Side-chain replacements in a minibinder against a MerR regulator

The target is a MerR family transcriptional regulator from Spirochaetales.

Target sequence: MAAYGIGDMEKLLGVKAHVIRYWEKEIPLIQPRKNPGGRRVYAKRDLLILFRLKYLLYERHFTLEGARDQLFRELTGGGDAGAAAKQDLKALIEALRSDLVDLYFLVHNREQP

Starting minibinder sequence: SLFREAAEAARQGPEELERWLRSLPPDELYRLALSYAGFAERNPDNPDVQAVNDEIVKVVASQ

This is the structural model for those sequences.
């Protein structure tokens, strides 16, 4: 299990720690654990969220609020789904079919050496 | 779906998976990465799923 400290995240993202901490404060989806020393420990998922966030802010020029809303939709699969889920029955059907592929992958890969 | 394509590339080896991942537009790569991380969390004991997730993390982090 990979674990990243704030210094690792600065190097990987090219963004200073105080900016990363500000993003965490504004985006509840980013909740790294803290070790006994009180220092942040980022999981792989936190890293992926932060890279997506950086891309949305810097390359797509989203506001922080807009990026937060977009990340929420992407990470929850649109649990509420918003207008996108209502507008695309095909996407719902494809998601159900994707579950079958995931199950097939899980079963076959569990048996591999 | 991108999960199927990822699984197909992974079956051909980590080098083909990496090549396929690097061929994706950034928007698709990051969305796949987030979706697959959720799948990996639901399958913590599946080493093939974890290996794919690790490769995605590697590619994302090397951007």
């Amino acid at each position: 299990m990979a674990a990243y400290g704030i210094g690792d995240m600065e190097k990987l993202l090219g963004v200073k720690a105080h900016v990363i901490r500000y993003w965490e404060k504004e985006i509840p989806l980013i909740q790294p654990r803290k070790n006994p020393g009180g220092r942040r420990v980022y999981a792989k998922r936190d890293l992926l969220i932060l890279f997506r966030l950086k891309y949305l802010l810097y390359e797509r020029h989203f506001t922080l609020e807009g990026a937060r809303d977009q990340l929420f939709r992407e990470l929850t699969g649109g649990g509420d789904a918003g207008a996108a889920a209502k507008q695309d029955l095909k996407a719902l059907i494809e998601a159900l079919r994707s579950d079958l592929v995931d199950l097939y992958f899980l079963v076959h890969n569990r048996e591999q050496p | 779906s991108l999960f199927r394509e990822a699984a197909e590339a992974a079956r051909q080896g980590p080098e083909e998976l990496e090549r396929w991942l690097r061929s994706l537009p950034p928007d698709e790569l990051y969305r796949l990465a987030l979706s697959y991380a959720g799948f990996a969390e639901r399958n913590p004991d599946n080493p093939d799923v974890q290996a794919v997730n690790d490769e995605i993390v590697k590619v994302v982090a090397s951007q």

Every structure and change in binding described here is a computational prediction, not a measurement.

Binder Phe39, in helix 3, has no steady contact with the target. How would a mutant with aspartate in its place fare against the starting design, our incumbent? Likely worse. The aspartate finds no steady partner either, and the binder shifts position. Direct contacts do not explain the loss.

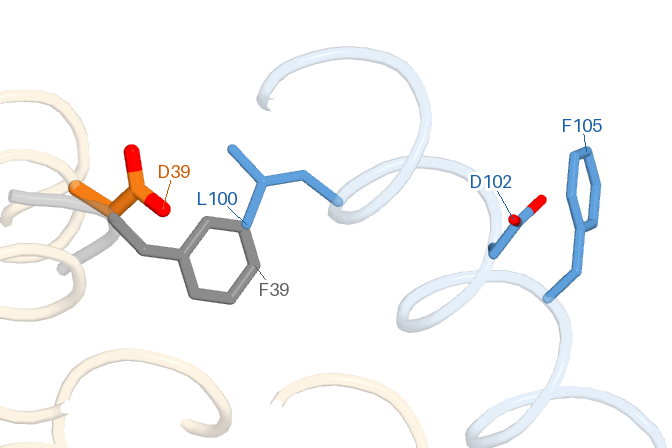
Aspartate (orange) in place of binder Phe39 (gray), with target Leu100, Asp102 and Phe105 (blue). Each close-up shows one of several predicted models, with close polar atoms joined by dashes; the text follows the consensus of the predictions, so the two can differ.

Binder Val49, in helix 4, also lacks a steady partner. What consequence does tryptophan in its place have? Predicted binding becomes much weaker. The tryptophan meets target Tyr104, but the binder moves and its Arg31 leaves target Glu74. The large ring may gain its contact at the expense of the overall fit.

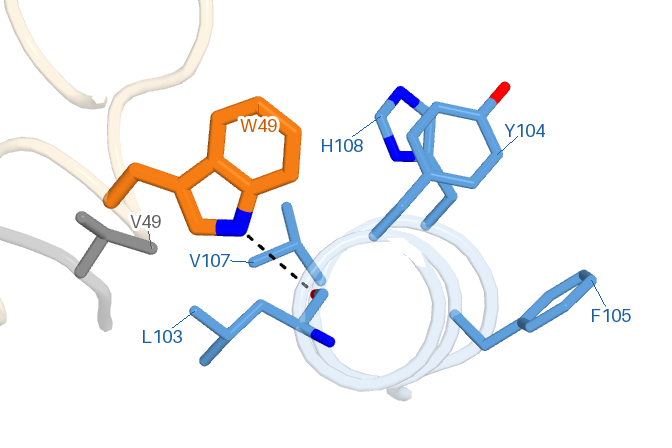
Tryptophan in place of binder Val49, with target Tyr104 and its neighbors.

Binder Ala33, in helix 3, rests against target Leu48. Does aspartate in its place strengthen binding? No, predicted binding gets far weaker, and the mutant cannot be placed reliably on the target. Burying a charge against a nonpolar leucine is probably costly.

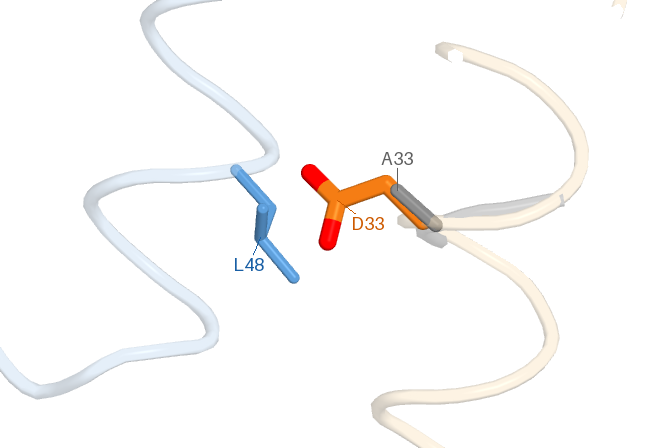
Aspartate in place of binder Ala33, overlaid on the earlier pose beside target Leu48.

Binder Phe3, in helix 1, makes no lasting target contact. Does asparagine in its place reduce affinity? No, predicted affinity stays about the same. In a shifted pose, the asparagine hydrogen-bonds to target Asp99 and touches Asp102, while binder Ala7 meets target Leu106. New contacts need not bring a gain, and the incumbent stays.

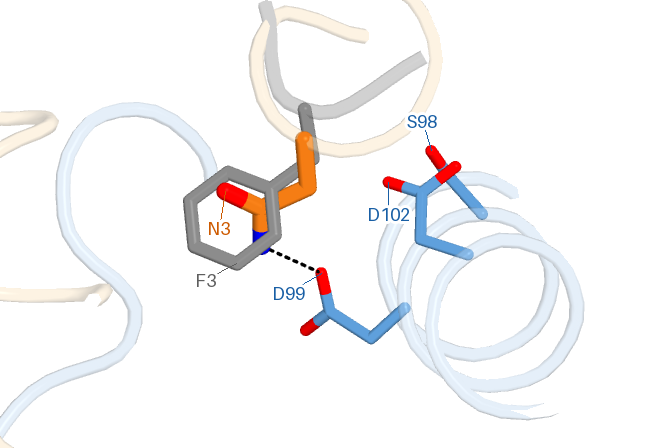
Asparagine in place of binder Phe3, with target Ser98, Asp99 and Asp102.

Binder Val57, in helix 4, lies against target Lys44, Leu47 and Leu48. How would a mutant with alanine there fare? Likely better, and it becomes the incumbent. Alanine still touches Lys44 and Leu48 as the binder resettles. Binder Ser1 gains a hydrogen bond to target Asp88, and binder Ala7 and Arg11 reach target Leu92 and Ala95, although binder Ala33 and Leu34 ease away from Leu48. The gain may come from this new seating more than from alanine's own contacts.

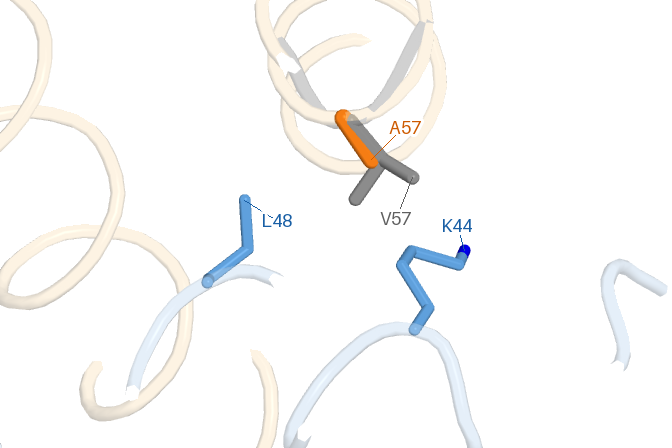
Alanine in place of binder Val57, with target Lys44 and Leu48 and the old binder overlaid on the new pose.

Binder Ser1, at the chain's tip, now hydrogen-bonds to target Asp88. What does tyrosine in its place do to binding? The model predicts that it weakens. Tyrosine finds no steady partner, and the pose changes, separating binder Tyr36 and Phe39 from target Leu92 and binder Asp48 from target Leu96. Serine's short reach probably positions a hydroxyl where tyrosine cannot.

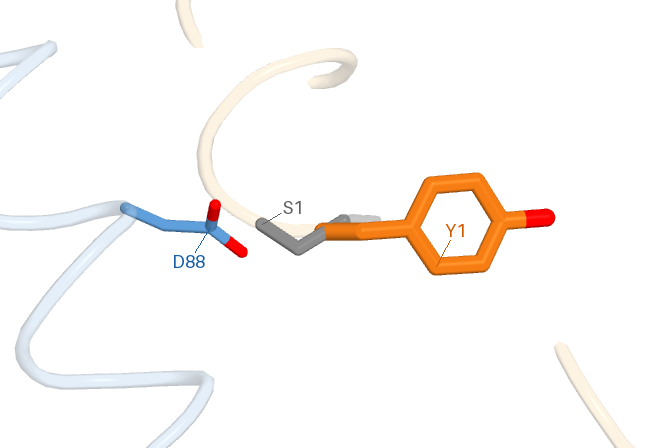
Tyrosine in place of binder Ser1, with target Asp88.

In the incumbent, binder Phe3 touches target Ala85 and Asp88, with a backbone hydrogen bond to the latter. Does isoleucine in its place strengthen binding? No, computed binding gets weaker. Isoleucine contacts target Asp88, Leu89 and Leu92, but the hydrogen bond disappears and binder Arg11 leaves target Ala95. The branched side chain may seat helix 1 less well in this pose.

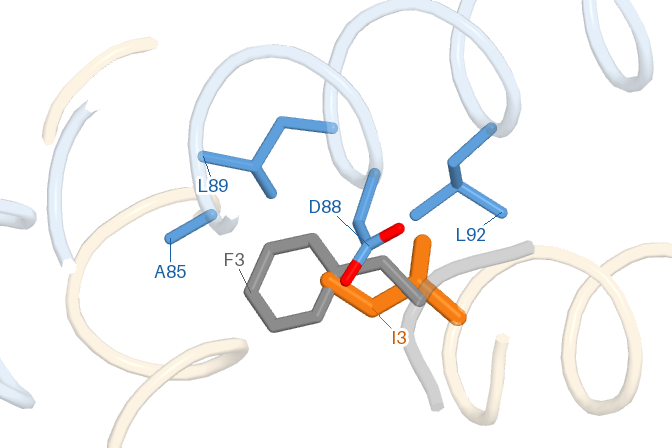
Isoleucine in place of binder Phe3, with target Ala85, Asp88, Leu89 and Leu92.

Binder Ala33 now only grazes target Leu48. Does phenylalanine in its place reduce affinity? Yes, predicted affinity falls sharply, and no dependable complex emerges. Since both a charged group and a nonpolar ring fare badly here, the likely common problem is a lack of room.

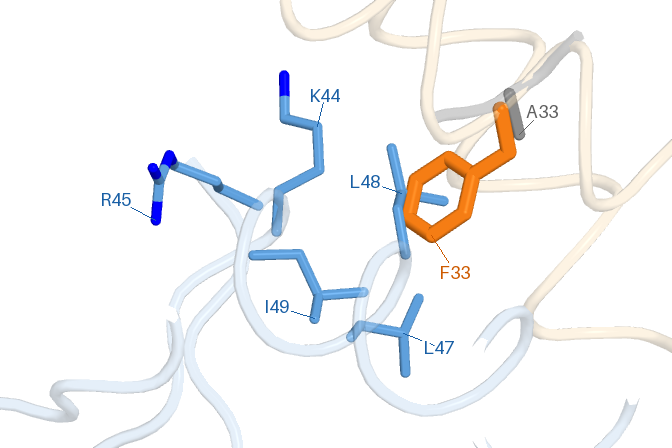
Phenylalanine in place of binder Ala33, overlaid on the earlier pose with target Leu48 and its neighbors.

Binder Asp27, early in helix 3, forms salt bridges with target Arg52 and Arg60 and leans on Tyr55. Were the binder to carry isoleucine there, how would it fare? Likely far worse. The model cannot settle on a bound arrangement, plausibly because a hydrocarbon leaves those arginines without their negative partner.

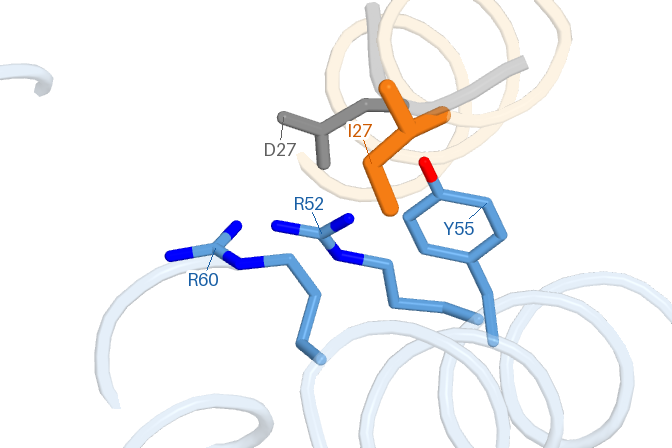
Isoleucine in place of binder Asp27, overlaid on the earlier pose with target Arg52, Tyr55 and Arg60.

Binder Gly38, in helix 3, just brushes target Leu75. What follows from alanine in its place? Modelled binding becomes much weaker. Alanine has no steady contact, and the binder shifts: its Ala33 and Leu34 regain target Leu48, while its Ser1, Ala7 and Arg11 lose their recently acquired partners. Even a methyl group seems enough to upset the new seating.

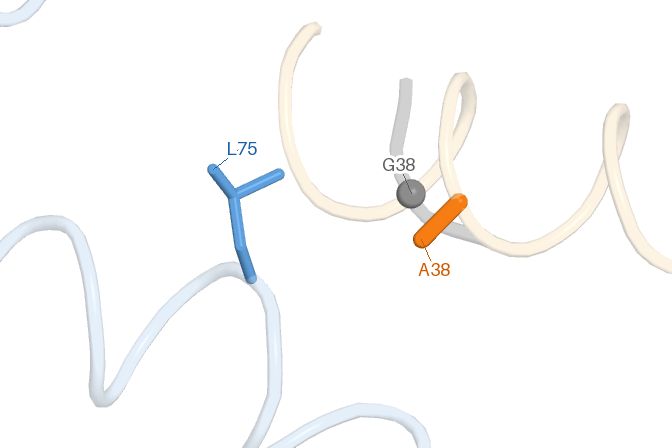
Alanine in place of binder Gly38, with target Leu75.

Binder Leu34, midway along helix 3, sits among target Ile49, Arg52, Leu71, Glu74 and Leu75. Does valine in its place strengthen binding? Yes, it is predicted to, and Val34 joins Ala57 in the incumbent. Valine gives up Ile49 but keeps the rest, and an adjusted pose returns binder Ala33 to target Leu48. A shorter nonpolar side chain may let the helix settle more snugly.

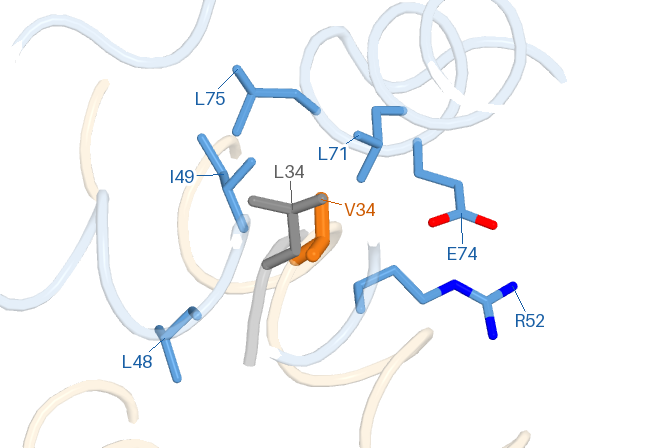
Valine in place of binder Leu34, with target Leu48, Ile49, Arg52, Leu71, Glu74 and Leu75.

Binder Asn43, in the loop after helix 3, makes only glancing contact with target Leu89. Does glycine in its place reduce affinity? Yes, expected affinity drops greatly, and the binder's placement becomes uncertain. So faint a contact hardly explains this; glycine may make the loop too flexible.

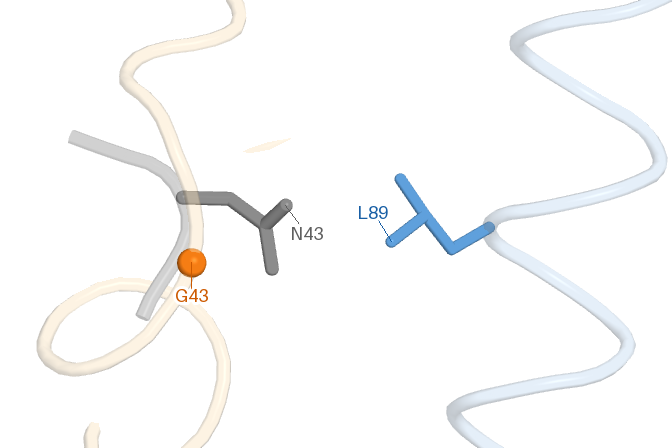
Glycine in place of binder Asn43, overlaid on the earlier pose with target Leu89.

Binder Gln12, in helix 1, has no regular partner on the target. How would a mutant with phenylalanine there compare with the incumbent? Likely far worse, with no trustworthy bound structure. The contacts offer no explanation, though trading a polar group for an oily ring could disturb the binder itself.

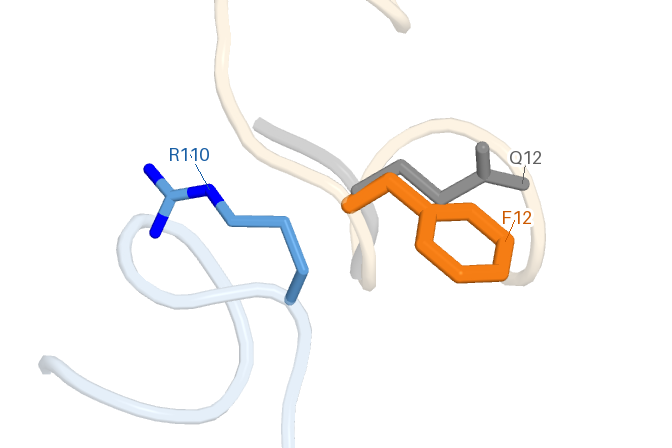
Phenylalanine in place of binder Gln12, overlaid on the earlier pose with target Arg110.

Binder Phe39 now rests on target Leu89. What consequence does tryptophan in its place have? Essentially none for predicted binding, so phenylalanine stays. Tryptophan makes no steady target contact, suggesting that touching Leu89 is dispensable. Given the earlier loss with aspartate, an aromatic ring here may mainly serve the binder's own structure.

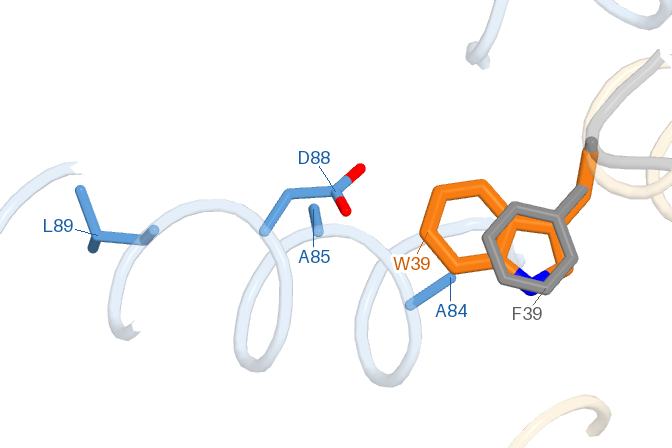
Tryptophan in place of binder Phe39, with target Ala84, Ala85, Asp88 and Leu89.

Binder Asp27 still pairs with target Arg52 and Arg60 and touches Tyr55, now with a backbone hydrogen bond to Arg52 as well. Does glutamate in its place strengthen binding? No, predicted binding gets far weaker, and no convincing arrangement is found. Glutamate keeps the charge but adds a methylene group. Together with the isoleucine result, this suggests that the site needs aspartate's particular reach as well as its charge.

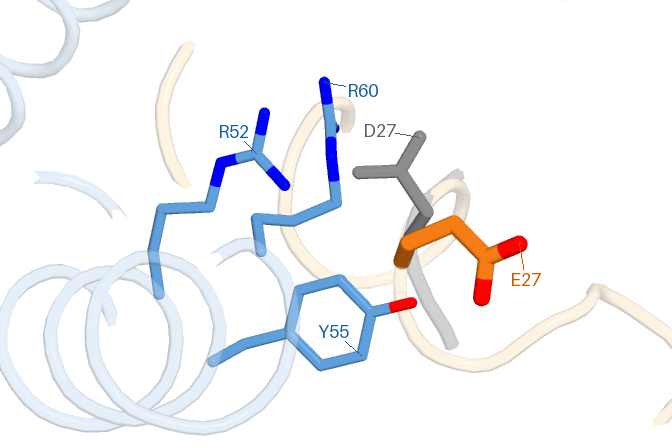
Glutamate in place of binder Asp27, overlaid on the earlier pose with target Arg52, Tyr55 and Arg60.

Binder Asn53, in helix 4, scarcely reaches target Lys44 and Leu48. Does tyrosine in its place reduce affinity? No, it raises predicted affinity, and Tyr53 joins Val34 and Ala57 in the incumbent. Tyrosine lies against both target residues, while the pose shifts and binder Ala57 loses Leu48. The ring probably covers the leucine and the lysine's hydrocarbon stem better than a small amide can.

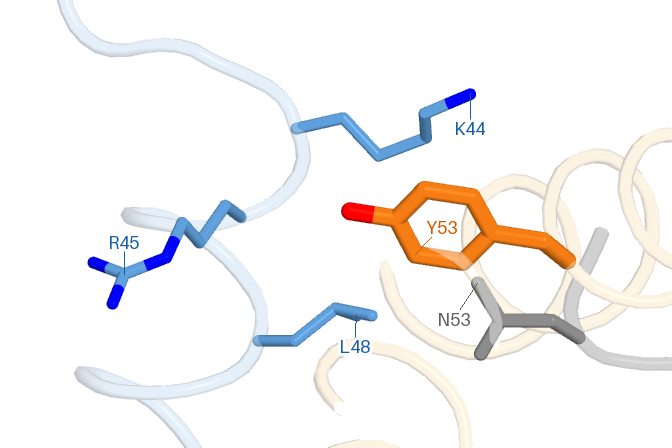
Tyrosine in place of binder Asn53, with target Lys44, Arg45 and Leu48.

Binder Ala57 now touches only target Lys44. Were valine restored in its place, how would the mutant fare? Likely on par with the incumbent, which keeps alanine. Valine adds contact with target Leu48, but the binder moves and its Ser1 loses the hydrogen bond to target Asp88. These effects may cancel, and alanine's earlier advantage apparently depends on the surrounding residues.

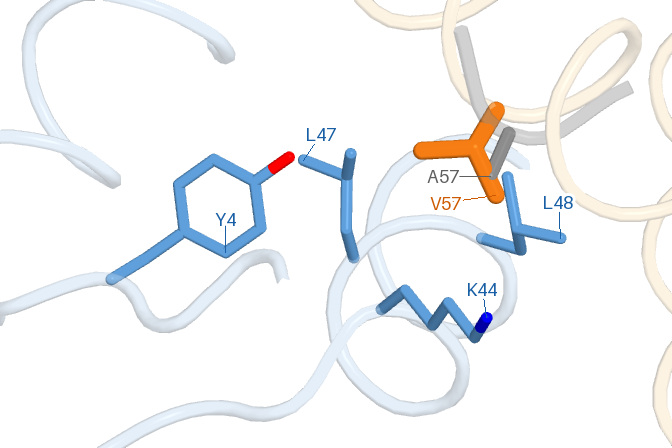
Valine in place of binder Ala57, with target Tyr4, Lys44, Leu47 and Leu48.

Binder Arg31, in helix 3, touches target Glu74 and Arg52, close to the latter's positive charge. What does glutamate in its place do? Computed binding is about unchanged, and arginine stays. Glutamate keeps both contacts and hydrogen-bonds to the backbone of target Ala81, but sits near the target's negative Glu74 and Asp80. Binder Ala7 and Ala57 gain target Leu96 and Leu48, while binder Ser35 loses its hydrogen bond to the Glu74 backbone. One repulsion may simply replace another.

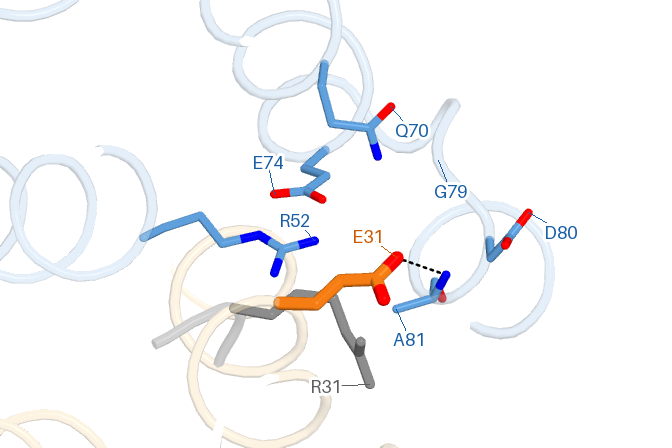
Glutamate in place of binder Arg31, with target Arg52, Glu74, Asp80 and Ala81.

Does serine in place of binder Arg31, that same neighbor of target Arg52 and Glu74, reduce affinity? No, predicted affinity remains about level, and the incumbent stands. Serine hydrogen-bonds to Glu74, which, with relief from repulsion, may offset the lost packing.

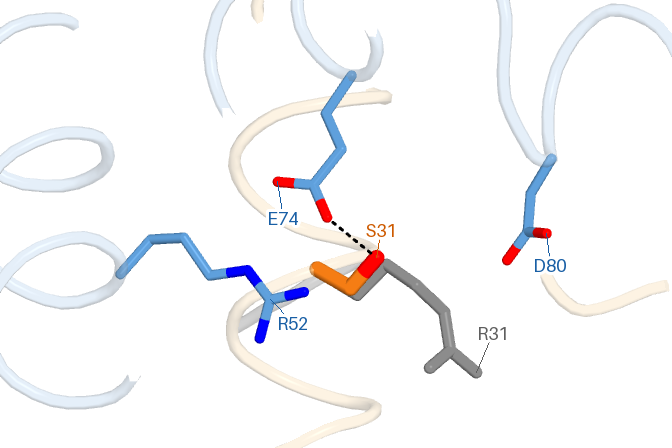
Serine in place of binder Arg31, with target Arg52, Glu74 and Asp80.

The best design overall carries valine in place of Leu34, tyrosine in place of Asn53 and alanine in place of Val57. It is predicted to bind far better than the start, through a confidently modelled interface.

Final sequence: SLFREAAEAARQGPEELERWLRSLPPDELYRLAVSYAGFAERNPDNPDVQAVYDEIAKVVASQ

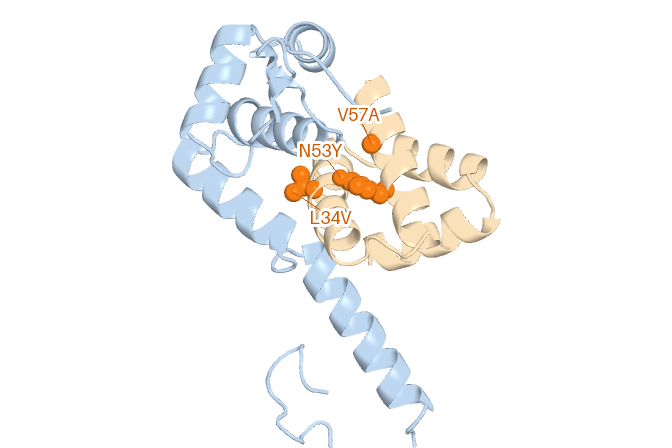
The final complex, with the target pale blue, the binder pale orange and side chains that differ from the start as orange spheres.

What, then, does this target want? The predictions favor an interface carried by binder helices 3 and 4. They favor aspartate specifically at binder position 27, facing target Arg52 and Arg60; a compact nonpolar valine at 34, against target Leu71 and Leu75; and tyrosine at 53, over target Lys44 and Leu48. Binder positions 33 and 38 do best kept tiny, and serine suits position 1. Once Val34 and Tyr53 are present, position 57 accepts alanine or valine, and 31 accepts arginine, glutamate or serine.

In the final model, binder Pro26, Tyr30 and Val60 also cover the target patch formed by Leu48, Phe51 and Tyr55, while binder Glu41 and Asp54 form salt bridges with target Arg45 and Lys44, though no mutant tests these positions.

The predictions disfavor charge or bulk at binder position 33, even a longer acid at 27, and isoleucine at 3. They also disfavor phenylalanine at 12, aspartate at 39, glycine at 43 and tryptophan at 49, so a binder residue with little target contact is not necessarily free to change.